The target is enoyl-CoA hydratase from Aerococcus.

Target sequence: MEEKQNQKRRFQVGDTFSTTESFRERDIMLYMGVTDDHNPLYLPGREGAQIPPIALIGAVTRTVSGQFPGPNSDLVELNFTINNPIYHHVTLTFHFEILRVDELKGYLTIHVITNNETTGEKNVMDAMITVLPQYMDH

Starting minibinder sequence: SDSEFEKQFRKVLAAFSESDDDDFELSESGIAAAFLFLADAFSAISREDFSDEELKVIRKAHKLLQKIDLNNLRLRF

Modelled complex:
């Protein structure tokens, strides 16, 4: 019988996780309506509407708090760079990798590389995240 | 609702109690709270109906973040 609810999990350097997200025009329009942000970059243009940076990072932080490392993880530090404009109607893959485990503080350092699967562009967003995970049993 | 959203919402409210106008500067922790609050609001946008109070906080947080470069940012929480 498996005792899985809120199990402690030991994370190691080299552990990975990937998730895929699609962004539609309606998601950007919802963003503009909620924030009252009418930046022309978010309106449909010749290249399409750009995805707001906060929406991109939200996919990362949601993954951190929900899946990798998972619930009750505390963010300690976040560094990110958006290297290329990302337009709507694309599929993005976010690749997470643990680069460092600080045994003294219990921190994980996670590197996130985001690829645009629709355009073939690599590393359109790069992030480095420090988290304090909630332990899960192995 | 989302417990992570409520946690960030309260942090942002605390930060805003230190200043109520557009011509102020948030602490580093206040900026980080505003950023994470907005990121959570839009990543888990299964919440289609924000209250008027939530919308005010969202819009204020967003306005403050428009003053910083969101394409290359470092946040400490």
């Amino acid at each position: 019988m498996e005792e899985k609810q809120n199990q402690k999990r030991r994370f190691q350097v080299g552990d990975t996780f990937s998730t895929t997200e699609s962004f539609r025009e309606r998601d950007i329009m919802l963003y503009m309506g909620v924030t009252d942000d009418h930046n022309p970059l978010y309106l449909p243009g010749r290249e399409g509407a750009q995805i707001p940076p906060i929406a991109l990072i939200g996919a990362v932080t949601r993954t951190v708090s929900g899946q990798f490392p998972g619930p009750n993880s505390d963010l300690v530090e976040l560094n990110f760079t958006i290297n290329n404009p990302i337009y709507h109607h694309v599929t993005l893959t976010f690749h997470f990798e643990i680069l460092r485990v600080d045994e003294l503080k219990g921190y994980l350092t996670i590197h996130v590389i985001t690829n645009n699967e629709t355009t073939g562009e690599k590393n359109v967003m790069d992030a480095m995240i420090t988290v304090l995970p909630q332990y899960m049993d192995h | 609702s989302d417990s992570e959203f409520e946690k960030q919402f309260r942090k942002v409210l605390a930060a805003f109690s230190e200043s109520d106008d557009d011509d102020f500067e948030l602490s580093e922790s206040g900026i980080a709270a505003a950023f994470l609050f907005l990121a959570d609001a839009f990543s888990a946008i299964s919440r289609e109906d924000f209250s008027d109070e939530e919308l005010k906080v969202i819009r204020k947080a967003h306005k403050l973040l428009q003053k910083i470069d969101l394409n290359n940012l470092r946040l400490r929480f």

All structures and effects on binding described here are computed, and none has been tested by experiment.

With leucine 73 to glycine, the binder is predicted to bind about as tightly as the starting design, which remains the parent (the best design so far). Leu73, in the binder's strand, packs against target Phe80 and shares a backbone hydrogen bond with it. Glycine loses the packing but keeps the bond, suggesting that the leucine side chain adds little.

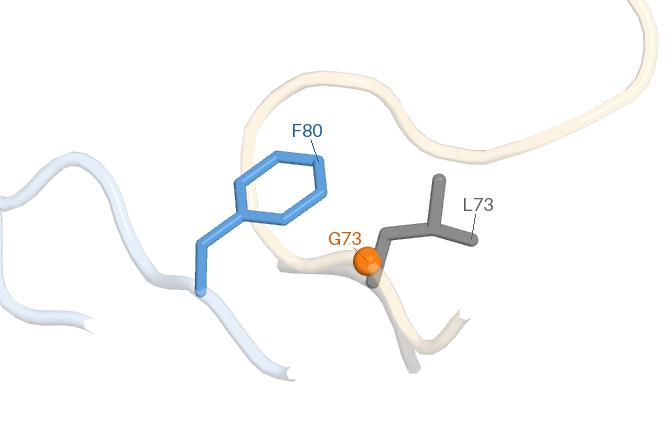
Leucine 73 to glycine beside target Phe80, with the old side chain in gray, the new residue in orange and the target in blue. Here and below, any dashes link polar atoms that lie close in one sampled model; the text goes by what most predictions agree on, which may be fewer bonds.

With leucine 73 to methionine introduced, predicted affinity holds steady, and the parent stays. Methionine keeps both kinds of contact with target Phe80. Elsewhere, binder Leu75 gains packing against target Leu78, while binder Ser43 loses its packing against target Gly58.

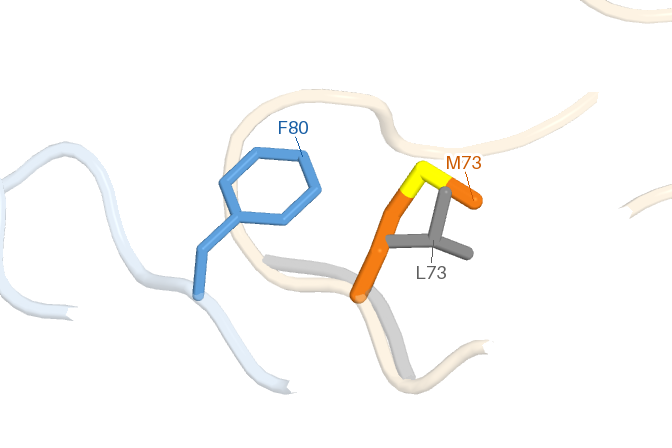
Leucine 73 to methionine, next to target Phe80.

The arginine 74 to asparagine variant performs on par with the parent in the predictions and is not kept. This strand position trades a salt bridge with target Glu77 for a hydrogen bond to target Asn79, against which it still packs. One polar contact may be compensating for the other.

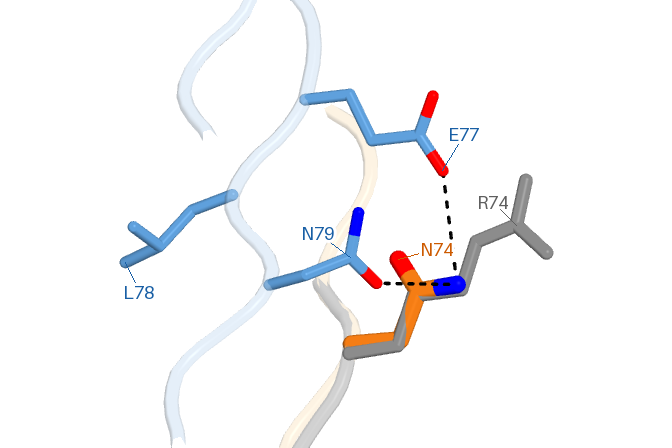
Arginine 74 to asparagine, with target Glu77, Leu78 and Asn79.

Combining leucine 36 to threonine, glutamate 48 to aspartate and leucine 73 to proline weakens predicted binding. In the parent, Leu36 of the second helix rests on target Thr61 and Leu75, while loop residue Glu48 has no steady partner. The variant cannot be placed reliably on the target. Proline lacks an amide hydrogen and could disrupt strand pairing with target Phe80, but this step does not isolate its effect.

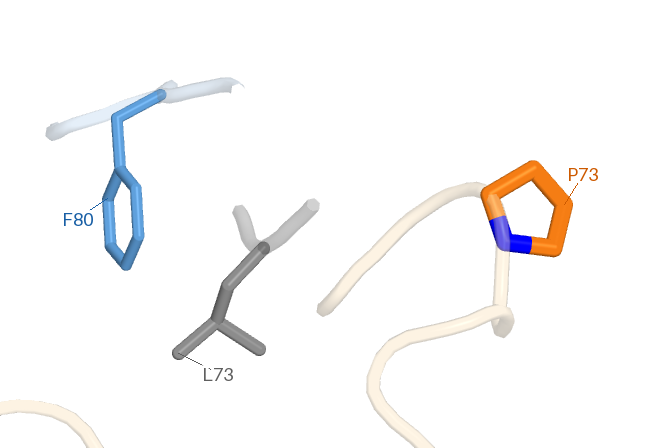
Leucine 73 to proline near target Phe80, overlaid on the parent's pose.

With phenylalanine 35 to tyrosine, histidine 62 to tryptophan and asparagine 72 to glutamine, the binder is expected to bind far less tightly. The parent's Phe35 sits in a nonpolar patch formed by target Ile54, Ile57, Leu78 and Phe80. Its His62 hydrogen-bonds to target Tyr31 and Asp37, and its Asn72 to target Thr81. No dependable complex emerges, so a buried hydroxyl, an oversized ring and a displaced amide all remain possible causes.

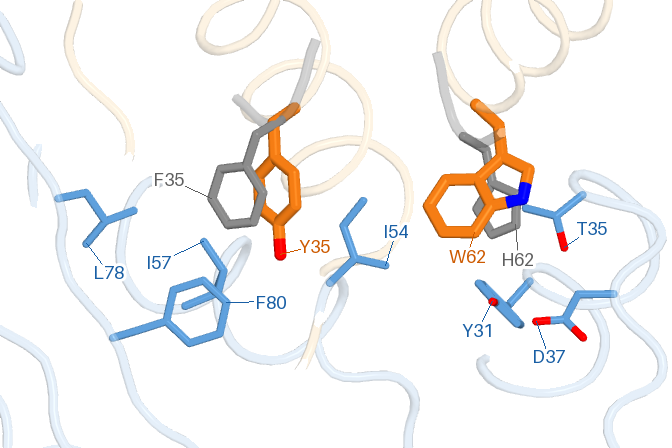
Histidine 62 to tryptophan and phenylalanine 35 to tyrosine, among target Tyr31, Thr35, Asp37, Ile54, Ile57, Leu78 and Phe80.

With leucine 73 to glutamine introduced, computed affinity rises, and this variant becomes the parent. Glutamine keeps the backbone bond and the packing with target Phe80, and binder Leu75 gains packing against target Leu78. Methionine shows these same contacts without a benefit, so they do not fully explain the gain.

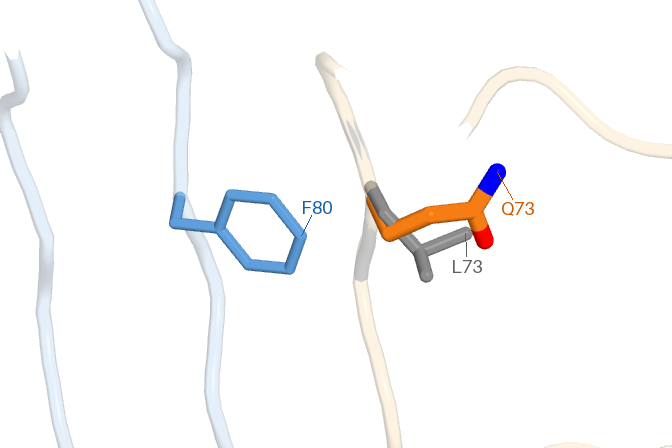
Leucine 73 to glutamine, beside target Phe80.

In the next step, the asparagine 72 to leucine variant is predicted to perform worse than the parent. Leucine lies against target Thr81 but cannot replace asparagine's hydrogen bond to it, which suggests that this strand position suits a polar group. Farther away, binder Phe42 loses contact with target Val34 and Thr35, and the backbone of binder Ser43 loses its bond to target Arg62.

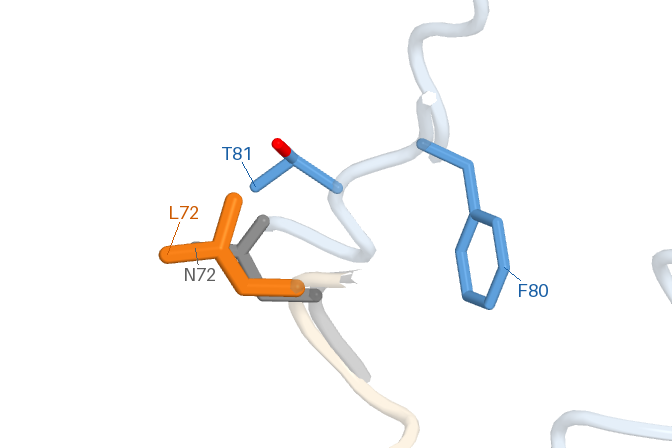
Asparagine 72 to leucine, with target Phe80 and Thr81.

Changing arginine 59 to asparagine greatly weakens modeled binding. From the binder's third helix, Arg59 hydrogen-bonds to the backbone of target Gly33 and Val34 and lies against Thr35 and Asp36, where a target helix ends. Arginine suits the exposed carbonyls at such a helix end. Asparagine is probably too short to reach them, although the variant's placement is uncertain.

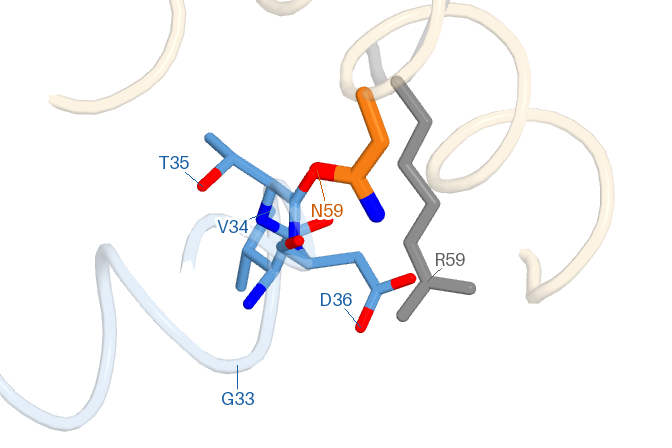
Arginine 59 to asparagine on the parent's pose, with target Gly33, Val34, Thr35 and Asp36.

With phenylalanine 42 to tyrosine, leucine 70 to lysine and phenylalanine 77 to valine, the binder is predicted to bind much less tightly. In the parent, Phe42 nestles among target Tyr31, Val34, Thr35 and Ala55, and Leu70 touches target Pro53. The binder's terminal Phe77 covers the target strand from Leu75 to Leu78. The variant has no trustworthy pose, and either added polarity or lost bulk at these packing sites could be responsible.

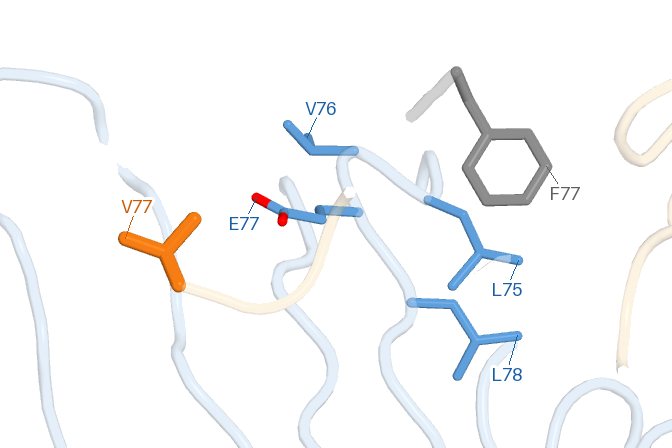
Phenylalanine 77 to valine on the parent's pose, with target Leu75, Val76, Glu77 and Leu78.

With phenylalanine 42 to tyrosine, leucine 70 to methionine and leucine 75 to asparagine introduced, predicted affinity falls sharply, and the new contacts cannot be assigned. Binder Leu75 normally pairs with the backbone of target Leu78 and packs against it, a nonpolar contact for which asparagine is poorly suited. Tyr42 appears in both this step and the previous one, making it a suspect, but it is never tested alone.

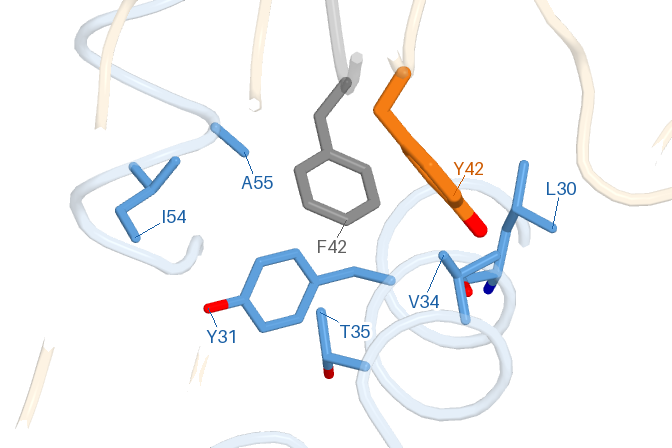
Phenylalanine 42 to tyrosine on the parent's pose, among target Leu30, Tyr31, Val34, Thr35, Ile54 and Ala55.

The leucine 38 to arginine variant performs far worse than the parent in the predictions. Leu38, in the binder's second helix, packs against target Ile54. Arginine yields no convincing arrangement on the target, plausibly because a long, charged side chain is costly to bury against this nonpolar surface.

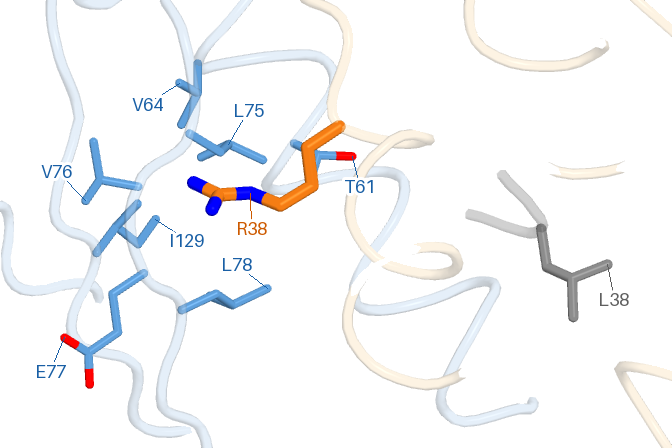
Leucine 38 to arginine on the parent's pose, with target Thr61, Val64, Leu75 to Leu78 and Ile129.

Changing glutamine 73 to aspartate severely weakens predicted binding. The parent's pairing and packing with target Phe80 give way to an uncertain pose. Since glycine, leucine, methionine and glutamine are all tolerated here, neither lost packing nor polarity alone is a likely cause. Aspartate's negative charge close to the aromatic ring and paired backbone is a more plausible one.

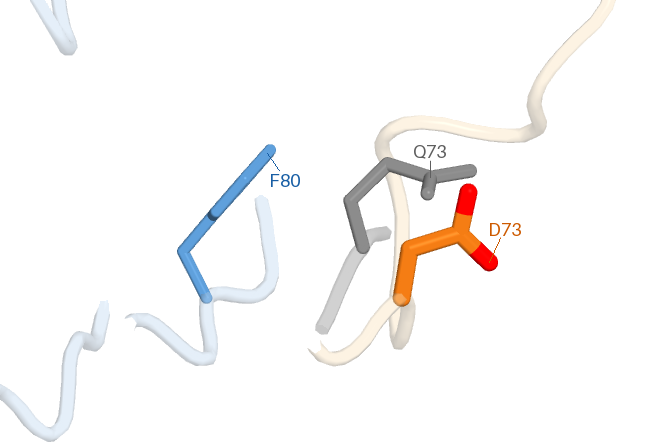
Glutamine 73 to aspartate, next to target Phe80.

With glutamate 4 to arginine, the binder is predicted to bind more tightly, and the substitution joins Gln73 in the new parent. Glu4, in the binder's first helix, makes no lasting contact with the target, whereas Arg4 hydrogen-bonds to target Ser65. The longer side chain seems to extend the interface, though the reversal of charge may also contribute.

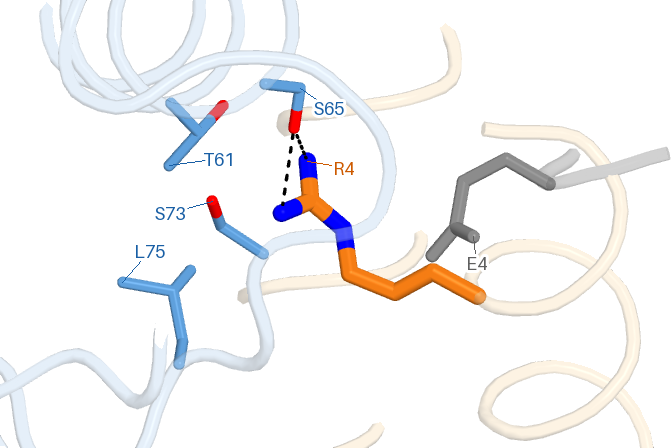
Glutamate 4 to arginine, with target Thr61, Ser65, Ser73 and Leu75.

With alanine 32 to methionine, serine 43 to glutamate and arginine 74 to lysine introduced, computed affinity drops steeply. In this parent, Ala32 has no consistent target contact, Ser43 lies against target Gly58 and Arg62, and Arg74 rests on target Asn79. Methionine might crowd the surroundings of the binder's second helix, but the variant has no reliable structure and the contacts leave the cause open.

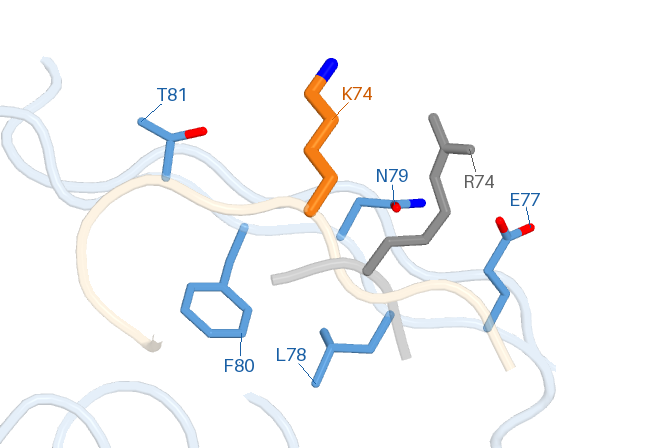
Arginine 74 to lysine, beside target Glu77 through Thr81.

The variant with phenylalanine 35 to lysine, aspartate 40 to glutamate and asparagine 72 to phenylalanine is predicted to perform far worse than the parent. Its position on the target is unresolved. In the parent's arrangement, Lys35 would bring a charge among target Ile54, Ile57 and Phe80, and binder Phe72 would forfeit the hydrogen bond to target Thr81. Either seems a likelier cause than lengthening binder Asp40, which only grazes target Thr61.

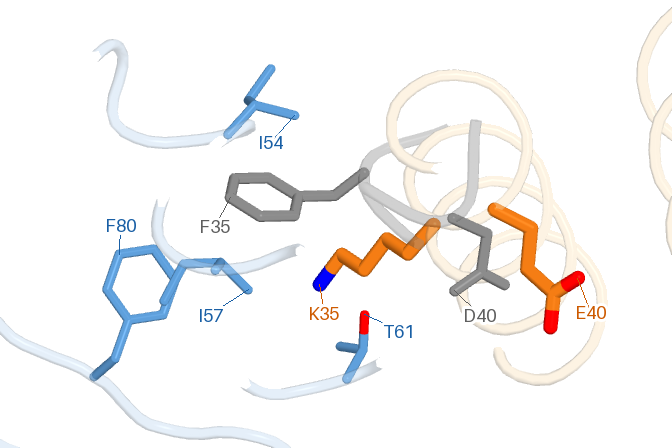
Phenylalanine 35 to lysine and aspartate 40 to glutamate on the parent's pose, with target Ile54, Ile57, Thr61 and Phe80.

Together, arginine 47 to leucine, arginine 59 to histidine and asparagine 72 to tyrosine strongly weaken modeled binding, leaving no well-defined complex. Binder Arg47 has no steady target partner, but Arg59 bonds to the backbone of target Gly33 and Val34, and Asn72 to target Thr81. Losing those bonds would fit the earlier single substitutions at 59 and 72, although their shares cannot be separated here.

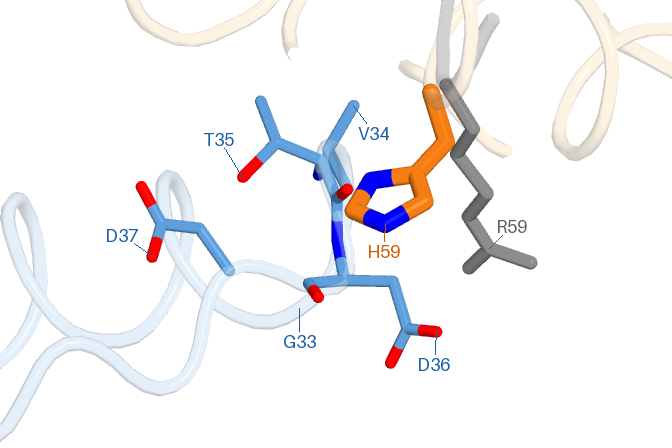
Arginine 59 to histidine on the parent's pose, with target Gly33 through Asp37.

With aspartate 40 to glutamine, the binder is expected to bind less tightly. Asp40, in the binder's second helix, just brushes target Thr61, and glutamine makes no steady contact. So small a difference in contacts does not explain the loss.

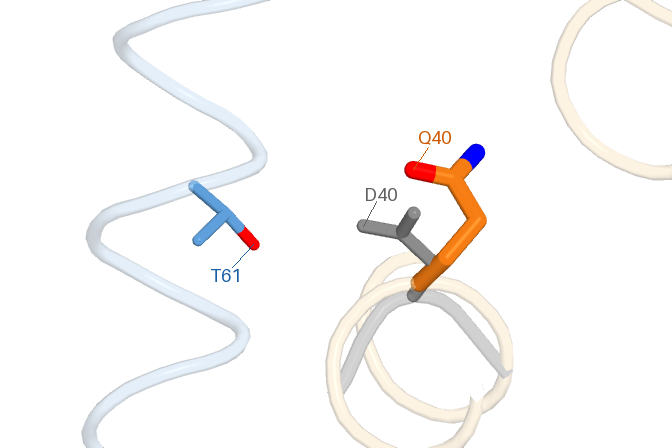
Aspartate 40 to glutamine, near target Thr61.

With phenylalanine 35 to isoleucine, serine 43 to glutamate and asparagine 72 to serine introduced, predicted affinity rises, and all three are carried forward. Binder Ile35 stays against target Ile57 but gives up Ile54 and Phe80. Binder Glu43 keeps the packing with target Gly58 and Arg62, adding a salt bridge to that arginine and a hydrogen bond to the backbone of target Ala59. Binder Ser72 retains the bond to target Thr81, packs against it and also bonds to the backbone of target Phe80.

Nearby, binder Phe42 trades target Val34 and Thr35 for Phe23 and Asp27, and target Tyr31 gains contact with binder Ile45 while losing its bond to binder His62. The new polar contacts may outweigh the lost packing, but no substitution can take sole credit. Glu43 also occurs in the much weaker predicted variant with Met32 and Lys74, so a losing combination need not rule out each of its members.

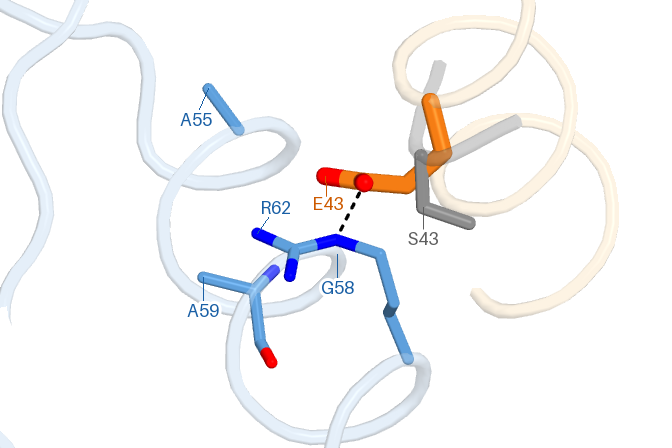
Serine 43 to glutamate, with target Ala55, Gly58, Ala59 and Arg62.

This last variant is the best design overall and is predicted to bind far better than the start. It carries Arg4, Ile35, Glu43, Ser72 and Gln73, and its interface is modeled with confidence.

Final sequence: SDSRFEKQFRKVLAAFSESDDDDFELSESGIAAAILFLADAFEAISREDFSDEELKVIRKAHKLLQKIDLNSQRLRF

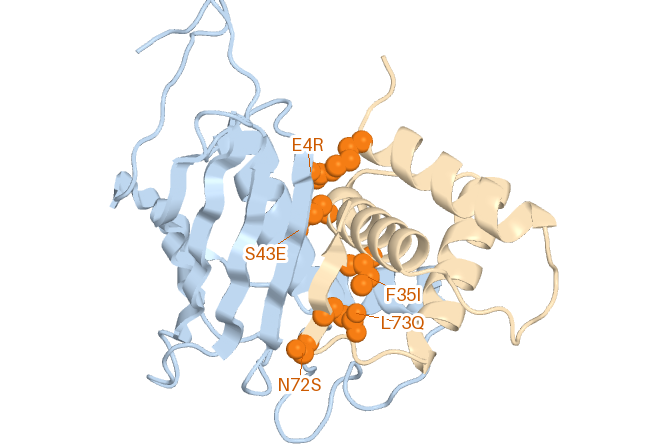
The final complex, with the target in pale blue, the binder in pale orange and side chains that differ from the start as orange spheres.

The predictions favor a binder that pairs its backbone at 71, 73, 75 and 77 with target Ile82, Phe80, Leu78 and Val76. Along this stretch they prefer a small hydrogen-bonding side chain at 72 and glutamine at 73, with Leu75 and Phe77 retained for packing, while 74 accepts arginine or asparagine. On the binder's second helix, they favor nonpolar side chains at 35, 36, 38 and 42, facing target Ile57, Leu75, Ile54 and Tyr31 respectively, and aspartate over glutamine at 40. The favored polar anchors are Arg59 at the target's helix end, Arg4 at target Ser65, His62 at target Asp37 and, alongside Ile35 and Ser72, Glu43 at target Arg62.

The clearest things to avoid, judging by the predictions for single substitutions, are arginine at 38, aspartate at 73, leucine at 72 and shortening Arg59 to asparagine. Proline at 73, tyrosine at 42, tryptophan at 62, aromatic rings at 72 and lysine or tyrosine at 35 also warrant caution, though the evidence against them comes only from combinations.